User: The target is a DUF4160 domain-containing protein from Hyphomicrobiales.

Target sequence: MPTVLRWGPYRAFFYSNESGEPAHVHVRAGNSEAKFWLHDLSIAVNAGFSAHEIDAILRHLRSHRELLEGKWHEHFGN

Starting minibinder: MSKAERFKRKLYATLSRDLKRKYGLEIKELEVEQLGENTFFFTVRFNSPKYKPGQYIVKLKEDGTISFDFVFRDKEGKVKNVKGRIRLN

The predicted pose of the binder on its target:
């Protein structure tokens, strides 16, 4: 489960068993977790984050989108 | 009636009312599934194809309620939401 970003209480990472899916990233903080598709940063899954937290996460992911897509490609080759 | 069916009916009533009032949005389809004893999943599909609904995981608390924050993005990518609390038990 490679960690690709950390900031504040948040950690962005990939699960190793999801290589067959479109590029995406998981973000975890405490007992909450969400999944975002990288091509448009749409919310795939939200398990416990509020709107305010999602908005903050999206702002950070937007700032690092190229890094995240590059790390996905490097890790999974797609 | 299963817990999932009771949650679905109550969630539909709350989301349908509040999405219409706040955003003028109508639900085309609501799916609910129980994933564990106290864990539920739901998906909302809007009548408008411009909105990409996600999947949501929420938990039944010890007080018998499920609190949710249905968070989605509009066509411009702006974060929108409807919050609620549903008594299930």
């Amino acid at each position: 489960m490679p960690t690709v970003l950390r900031w504040g209480p948040y950690r962005a990472f990939f699960y190793s068993n999801e290589s067959g899916e479109p590029a995406h990233v998981h973000v975890r903080a405490g007992n909450s977790e969400a999944k975002f598709w990288l091509h448009d940063l749409s919310i795939a899954v939200n398990a416990g984050f509020s709107a305010h937290e999602i908005d903050a996460i999206l702002r950070h992911l937007r700032s690092h989108r190229e890094l995240l897509e590059g790390k996905w490609h490097e890790h999974f080759g797609n | 009636m299963s817990k999932a069916e009771r949650f679905k009916r109550k969630l539909y009533a709350t989301l349908s009312r509040d999405l219409k009032r706040k955003y003028g949005l109508e639900i085309k389809e609501l799916e609910v599934e129980q994933l564990g004893e106290n864990t539920f999943f739901f998906t909302v599909r809007f009548n408008s194809p411009k909105y990409k609904p996600g999947q949501y995981i929420v938990k039944l608390k010890e007080d018998g309620t499920i609190s949710f924050d249905f968070v989605f993005r509009d066509k411009e990518g702006k974060v929108k939401n409807v919050k609620g609390r549903i008594r299930l038990n």

Advisor: All structures and binding changes here are computed predictions, unconfirmed by measurement.

User: Where does the binder edit Arg73→Gln land relative to the starting design?

Advisor: Far above it in predicted binding, so it becomes the baseline. Arg73, on the binder's fourth strand, hydrogen-bonds to the backbone of target Asp40 and Leu41 and rests against Leu58, but lies near the target's Arg62. Gln73 bonds to the backbone of target Leu41 and Ile43 and sits against Ile43. A neutral amide probably suits this site because it offers hydrogen bonds without charge repulsion.

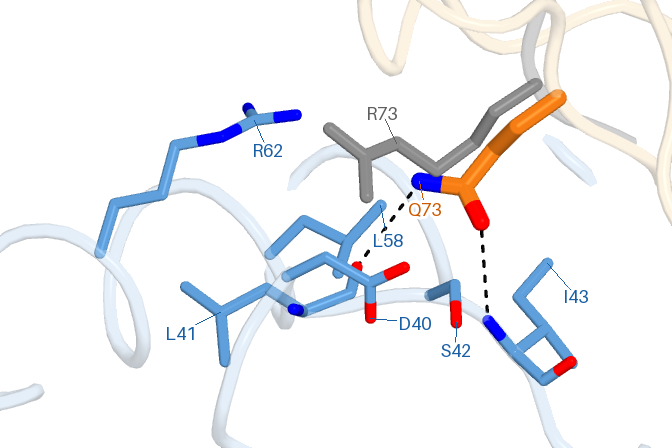
Arg73→Gln, with the old side chain gray, the new one orange, and target residues including Leu41, Ile43 and Arg62 blue. Here and below, any dashes link polar atoms that lie close in one sampled model; the text goes by what most predictions agree on, which may be fewer bonds.

User: Is Tyr56→Gln a favourable edit?

Advisor: Yes, it is predicted to be favourable, and it joins the baseline. Both side chains, on the third strand, lie against target Asn46. Contact with target Val45 shifts from binder Gln55 to binder Phe41, but these contacts do not clearly explain the gain.

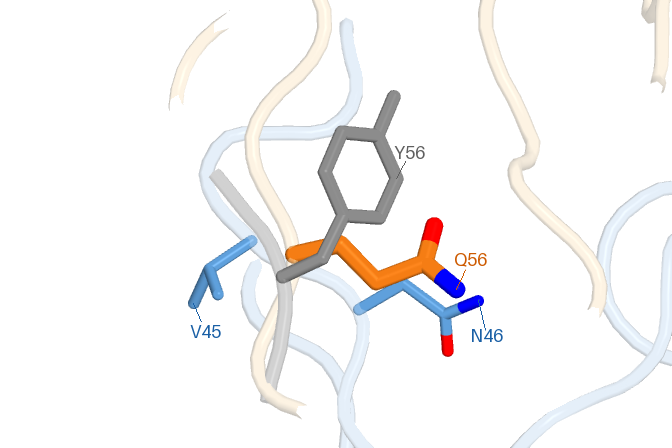
Tyr56→Gln beside target Val45 and Asn46.

User: Is the candidate with Gln55→Tyr, Asp69→Tyr and Phe72→Lys an improvement?

Advisor: No, it is a large predicted step backward. In the baseline, binder Gln55 pairs backbones with target Asn46, Asp69 bonds to the backbone of target Ala51, and Phe72 grazes target Ile43. The candidate has no reliable bound structure, and no single edit can be blamed from this result.

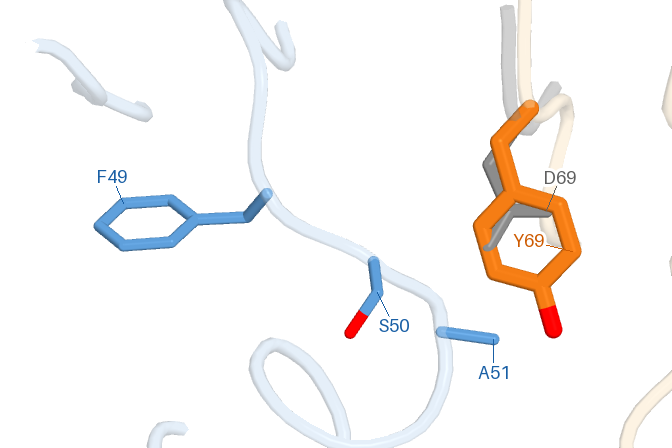
Asp69→Tyr near target Phe49, Ser50 and Ala51, with the candidate overlaid on the baseline's pose.

User: Does a Phe41→Leu candidate bind better or worse than the baseline?

Advisor: Neither: predicted binding is about the same, and Phe41 stays. This second-strand binder residue rests on target Val45, which leucine only brushes. Binder Gln55 picks up contact with that valine, perhaps compensating.

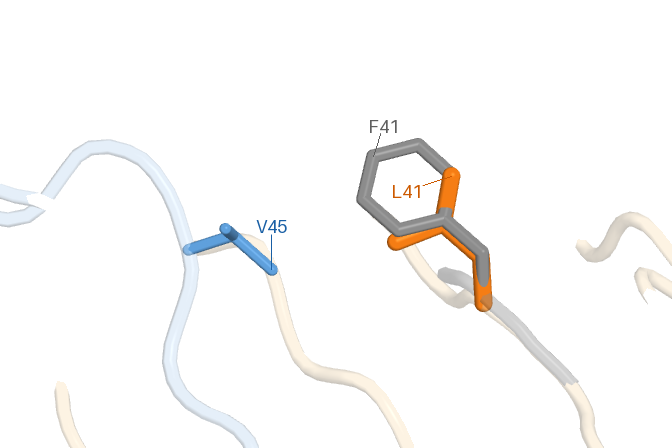
Phe41→Leu beside target Val45.

User: Does combining Gln55→Met, Ile57→Phe and Val71→Phe leave less affinity?

Advisor: Yes, far less is predicted. The baseline sets Ile57 against target Val45 and Ala47, and Val71 against target Ala51 and Ile54. The candidate cannot be placed with confidence. The added rings may crowd these sites, though the edits are not separated here.

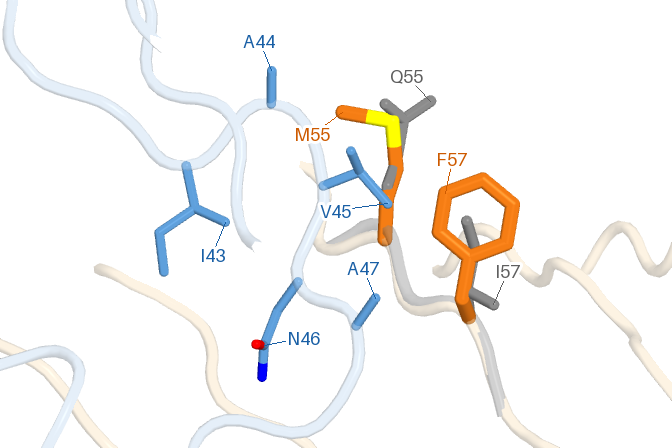
Ile57→Phe and Gln55→Met along target Ile43 to Ala47, with the candidate overlaid on the baseline's pose.

User: What would you expect from Gln55→Gly?

Advisor: Expect roughly unchanged binding, so the baseline stands. Glycine keeps the hydrogen bond to target Asn46, which runs between backbones. The glutamine side chain therefore seems to add little.

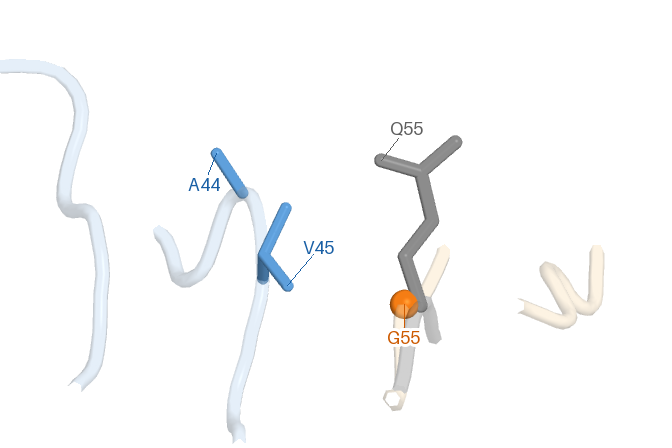
Gln55→Gly beside target Ala44 and Val45.

User: Where does Ile57→Phe land on its own?

Advisor: Far below the baseline in the predictions. Like isoleucine, phenylalanine contacts target Val45 and Ala47 and pairs backbones with Asn46. Binder Gln73 loses its bond to target Leu41, but that also happens with the neutral Phe41→Leu edit. The contacts leave the drop unexplained, although the ring may fit poorly.

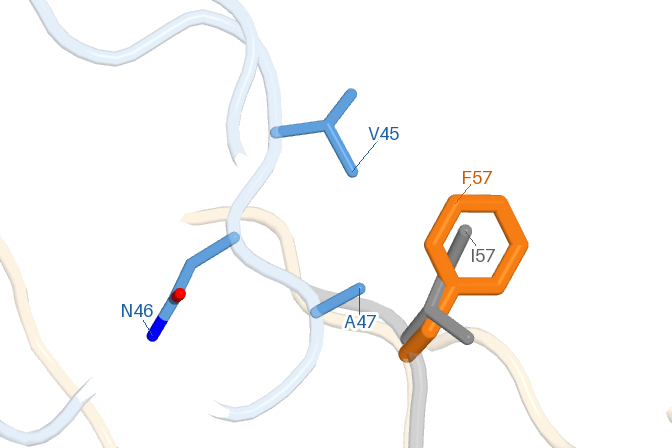
Ile57→Phe beside target Val45, Asn46 and Ala47.

User: Could you say whether Asp69→Leu is favourable?

Advisor: It is predicted to be strongly unfavourable. Binder Asp69 lies against target Ser50 and hydrogen-bonds to the backbone of Ala51, where a helix begins. With leucine, no dependable binding arrangement emerges. Aspartate plausibly caps the helix by accepting a bond from an exposed backbone NH, which a hydrocarbon side chain cannot do.

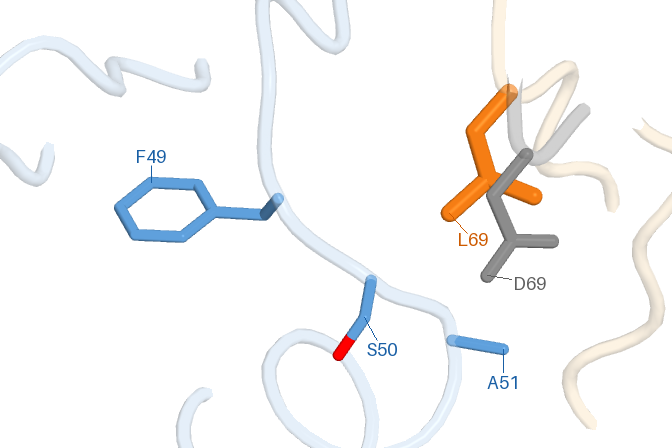
Asp69→Leu near target Phe49, Ser50 and Ala51.

User: Is Asp69→Tyr alone an improvement over the baseline?

Advisor: No, modelled binding falls sharply. Tyrosine touches target Ser50 and Ala51 but lacks aspartate's hydrogen bond, and binder Val79 loses contact with target Asp55. Bulk apparently cannot replace the polar interaction.

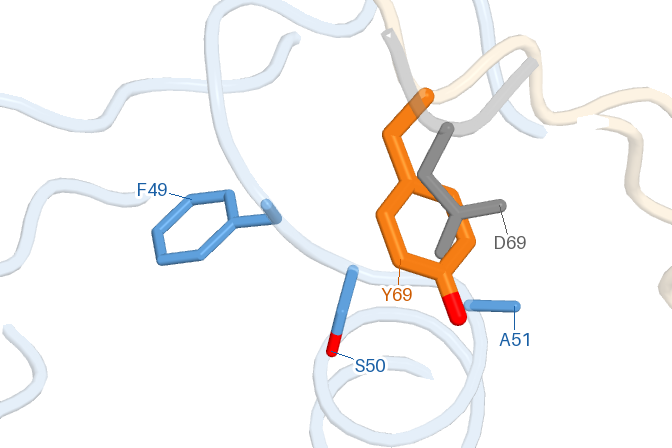
Asp69→Tyr near target Phe49, Ser50 and Ala51.

User: I'm deciding whether to order a candidate with Lys52→Thr, Gln55→Asp and Ile57→Leu. Does it bind better or worse?

Advisor: Much worse, by prediction. The binder's loop residue Lys52 forms a salt bridge with target Asp40, whereas threonine makes no lasting contact. Binder Asp55 gains a backbone bond to target Ala44 and touches Val45, but binder Leu57 loses that valine, and binder Gln56 no longer rests on target Asn46. Any of the edits could contribute.

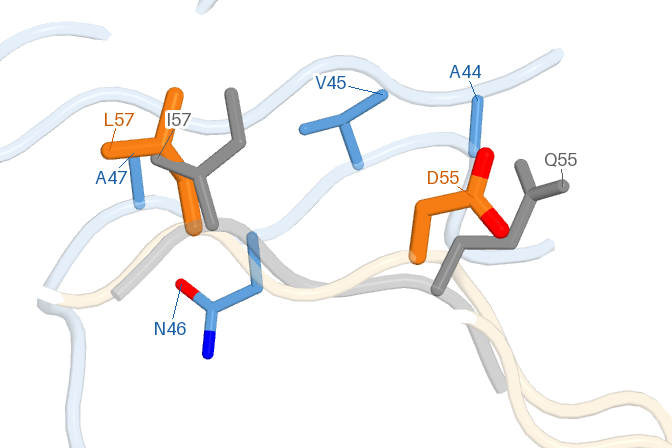
Ile57→Leu and Gln55→Asp along target Ala44 to Ala47.

User: Does the Ile57→Asn candidate retain less affinity than the baseline?

Advisor: Yes, its computed affinity is far lower. Asparagine keeps the backbone bond to target Asn46 and the contact with Ala47, but loses Val45. Bonds from binder Gln73 to target Leu41 and from binder Gly77 to target Arg62 also disappear. A polar amide probably covers this hydrophobic patch poorly.

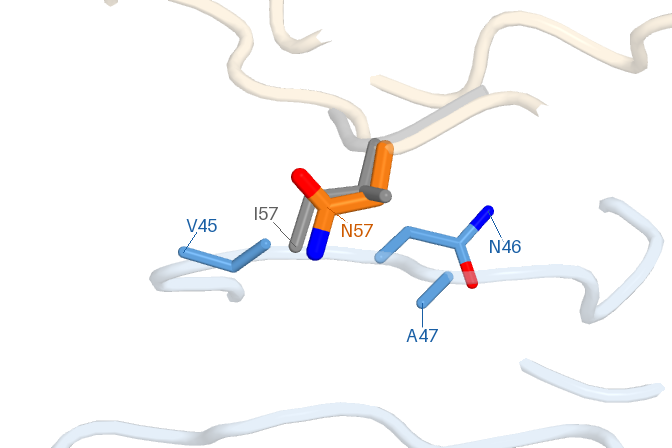
Ile57→Asn beside target Val45, Asn46 and Ala47.

User: What would you expect if Phe72→Asp were applied?

Advisor: Expect weaker binding. Binder Phe72 only skims target Ile43, and aspartate has no persistent contact. Binder Lys52 gains a bond to target Ser42, while binder Gln73 loses its bond to target Leu41. These shifts offer no clear explanation, though aspartate's low preference for strands may matter.

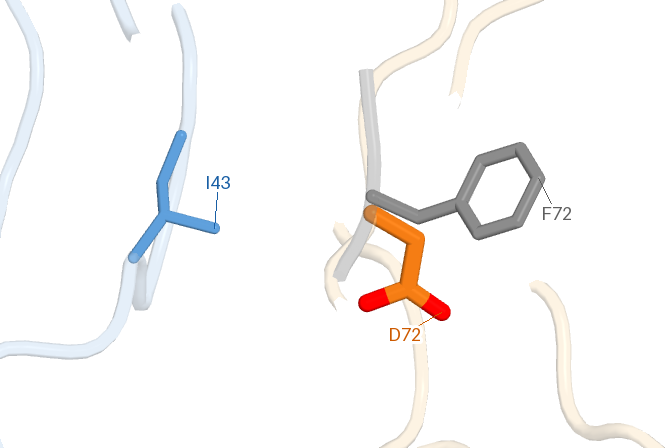
Phe72→Asp near target Ile43.

User: Where does Phe41→Lys land relative to the baseline?

Advisor: On par in predicted binding, so the baseline is unchanged. Lysine gives up the contact with target Val45, while binder Gln55 takes it up and binder Gln56 bonds to target Asn46. As with leucine, the ring appears dispensable.

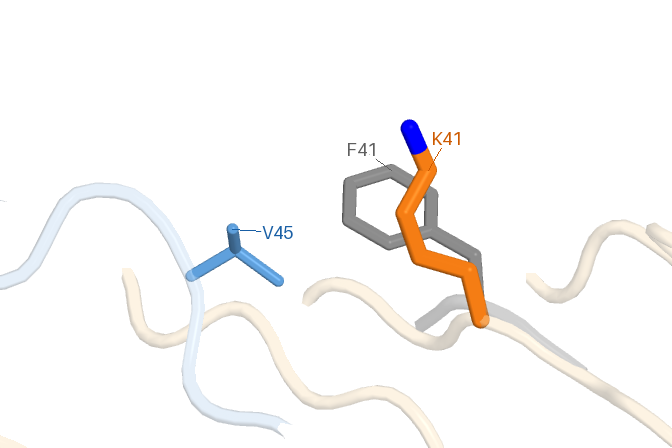
Phe41→Lys near target Val45.

User: Is the combination of Phe41→Lys, Lys52→Leu and Gln55→Val favourable?

Advisor: Yes, it is predicted to be, and all three edits enter the baseline. Binder Lys41 leaves target Val45, and binder Leu52 gives up the salt bridge to target Asp40, just grazing Ser42. Binder Val55 keeps the backbone bond to target Asn46 and adds contact with Val45. Valine suits both strands and hydrophobic neighbours, which may help, but this candidate does not isolate its effect.

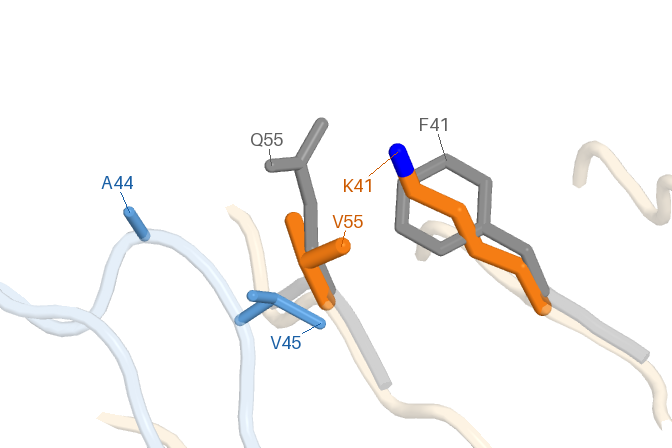
Gln55→Val and Phe41→Lys near target Ala44 and Val45.

User: Is Val71→Tyr an improvement over that baseline?

Advisor: No, it is a major predicted setback. Binder Val71 nestles against Ala51 and Ile54 of the target helix, while the tyrosine candidate yields no trustworthy complex. The space is probably too tight for the ring.

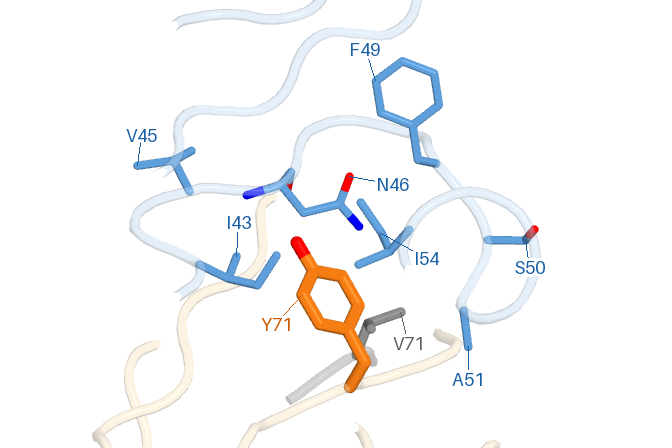
Val71→Tyr among target residues including Phe49, Ala51 and Ile54.

User: Does an Asp69→Ile candidate bind better or worse?

Advisor: Worse; predicted binding drops. Isoleucine still touches target Ser50 but loses the bond to Ala51, and binder Val79 shifts from target Asp55 to Ile54. This again suggests that the helix start needs a well-placed hydrogen-bond acceptor.

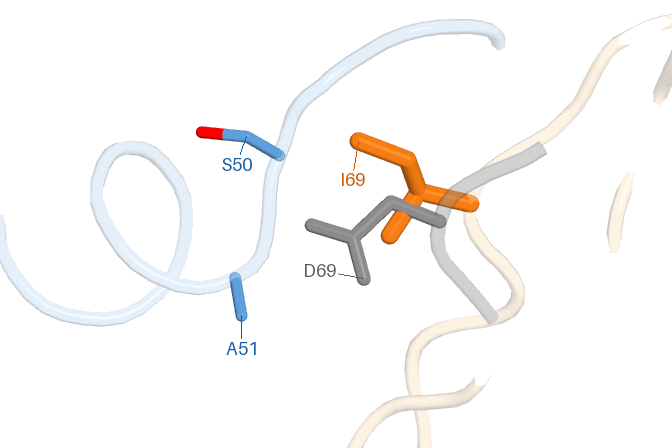
Asp69→Ile beside target Ser50 and Ala51.

User: Does a candidate with Val55→Leu, Val71→Ser and Gln73→Phe retain less affinity?

Advisor: Yes, much less is expected, and its position on the target is uncertain. The baseline's Val55 meets target Val45, and its Val71 meets target Ala51 and Ile54. Serine offers less hydrophobic surface, and phenylalanine cannot reproduce glutamine's bonds to target Leu41 and Ile43, but each edit's share is unknown.

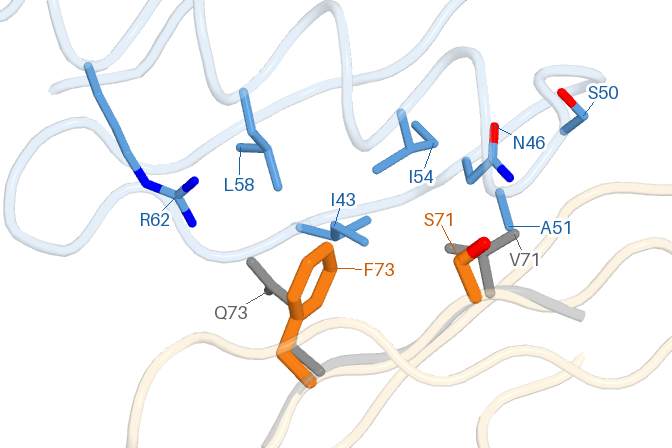
Gln73→Phe and Val71→Ser near target Ile43, Ala51, Ile54 and Leu58, with the candidate overlaid on the baseline's pose.

User: What would you expect from Val71→Trp, Val79→Lys and Asn81→Trp together?

Advisor: Expect far weaker binding. The original residues all touch target Ala51, with binder Val71 also reaching target Ile54 and binder Val79 reaching target Asp55. No convincing bound structure results. The larger side chains may collectively keep the binder off the helix.

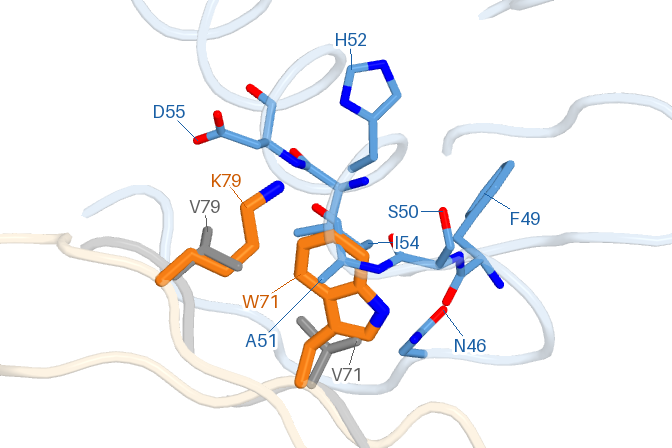
Val71→Trp and Val79→Lys near target Ala51, Ile54 and Asp55, with the candidate overlaid on the baseline's pose.

User: Where does Val55→Gly land?

Advisor: Below the baseline in predicted binding. Glycine preserves the backbone bond to target Asn46 but loses contact with Val45, and binder Asp69 lets go of target Ser50 and Ala51. Since glycine matches glutamine in an earlier baseline yet trails valine here, the valine side chain probably contributes.

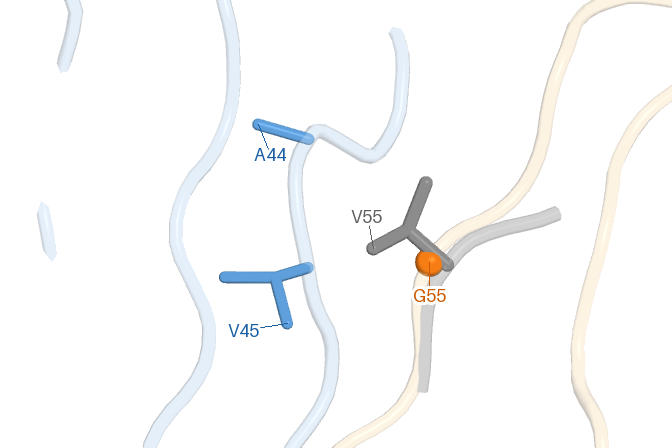
Val55→Gly beside target Ala44 and Val45.

User: Which design comes out best, and what does this target want from a binder?

Advisor: The best carries Phe41→Lys, Lys52→Leu, Gln55→Val, Tyr56→Gln and Arg73→Gln. It is predicted to bind far better than the start, with a confidently modelled interface.

Its sequence: MSKAERFKRKLYATLSRDLKRKYGLEIKELEVEQLGENTFKFTVRFNSPKYLPGVQIVKLKEDGTISFDFVFQDKEGKVKNVKGRIRLN

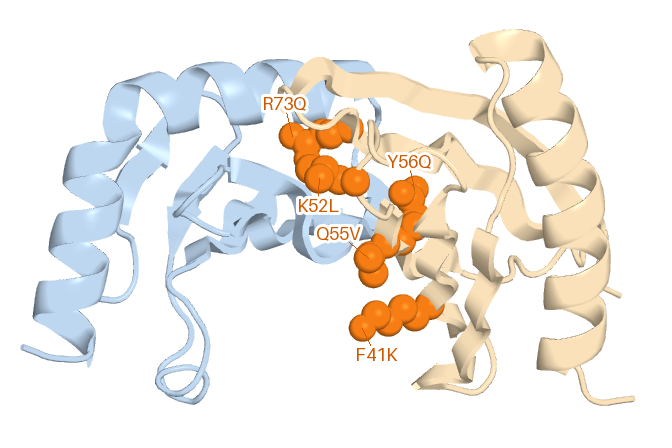
The final complex, with the target pale blue, the binder pale orange, and side chains that differ from the start as orange spheres.

The predictions favour a binder strand that pairs with the target backbone at Asn46. On that strand they prefer the β-branched hydrophobics Val55 and Ile57 over target Val45, with glutamine rather than tyrosine at 56. Against the target helix, they favour binder Asp69 as a hydrogen-bond acceptor and a compact Val71, with Val79 and Asn81 alongside. Binder position 73 does better with a neutral amide that bonds to the target backbone than with a positive charge near target Arg62.

Binder position 41 tolerates varied side chains. Elsewhere on the binder, the predictions argue against aromatic rings at 57 or 71, a polar residue at 57, aspartate at 72, and hydrophobic or aromatic replacements for Asp69.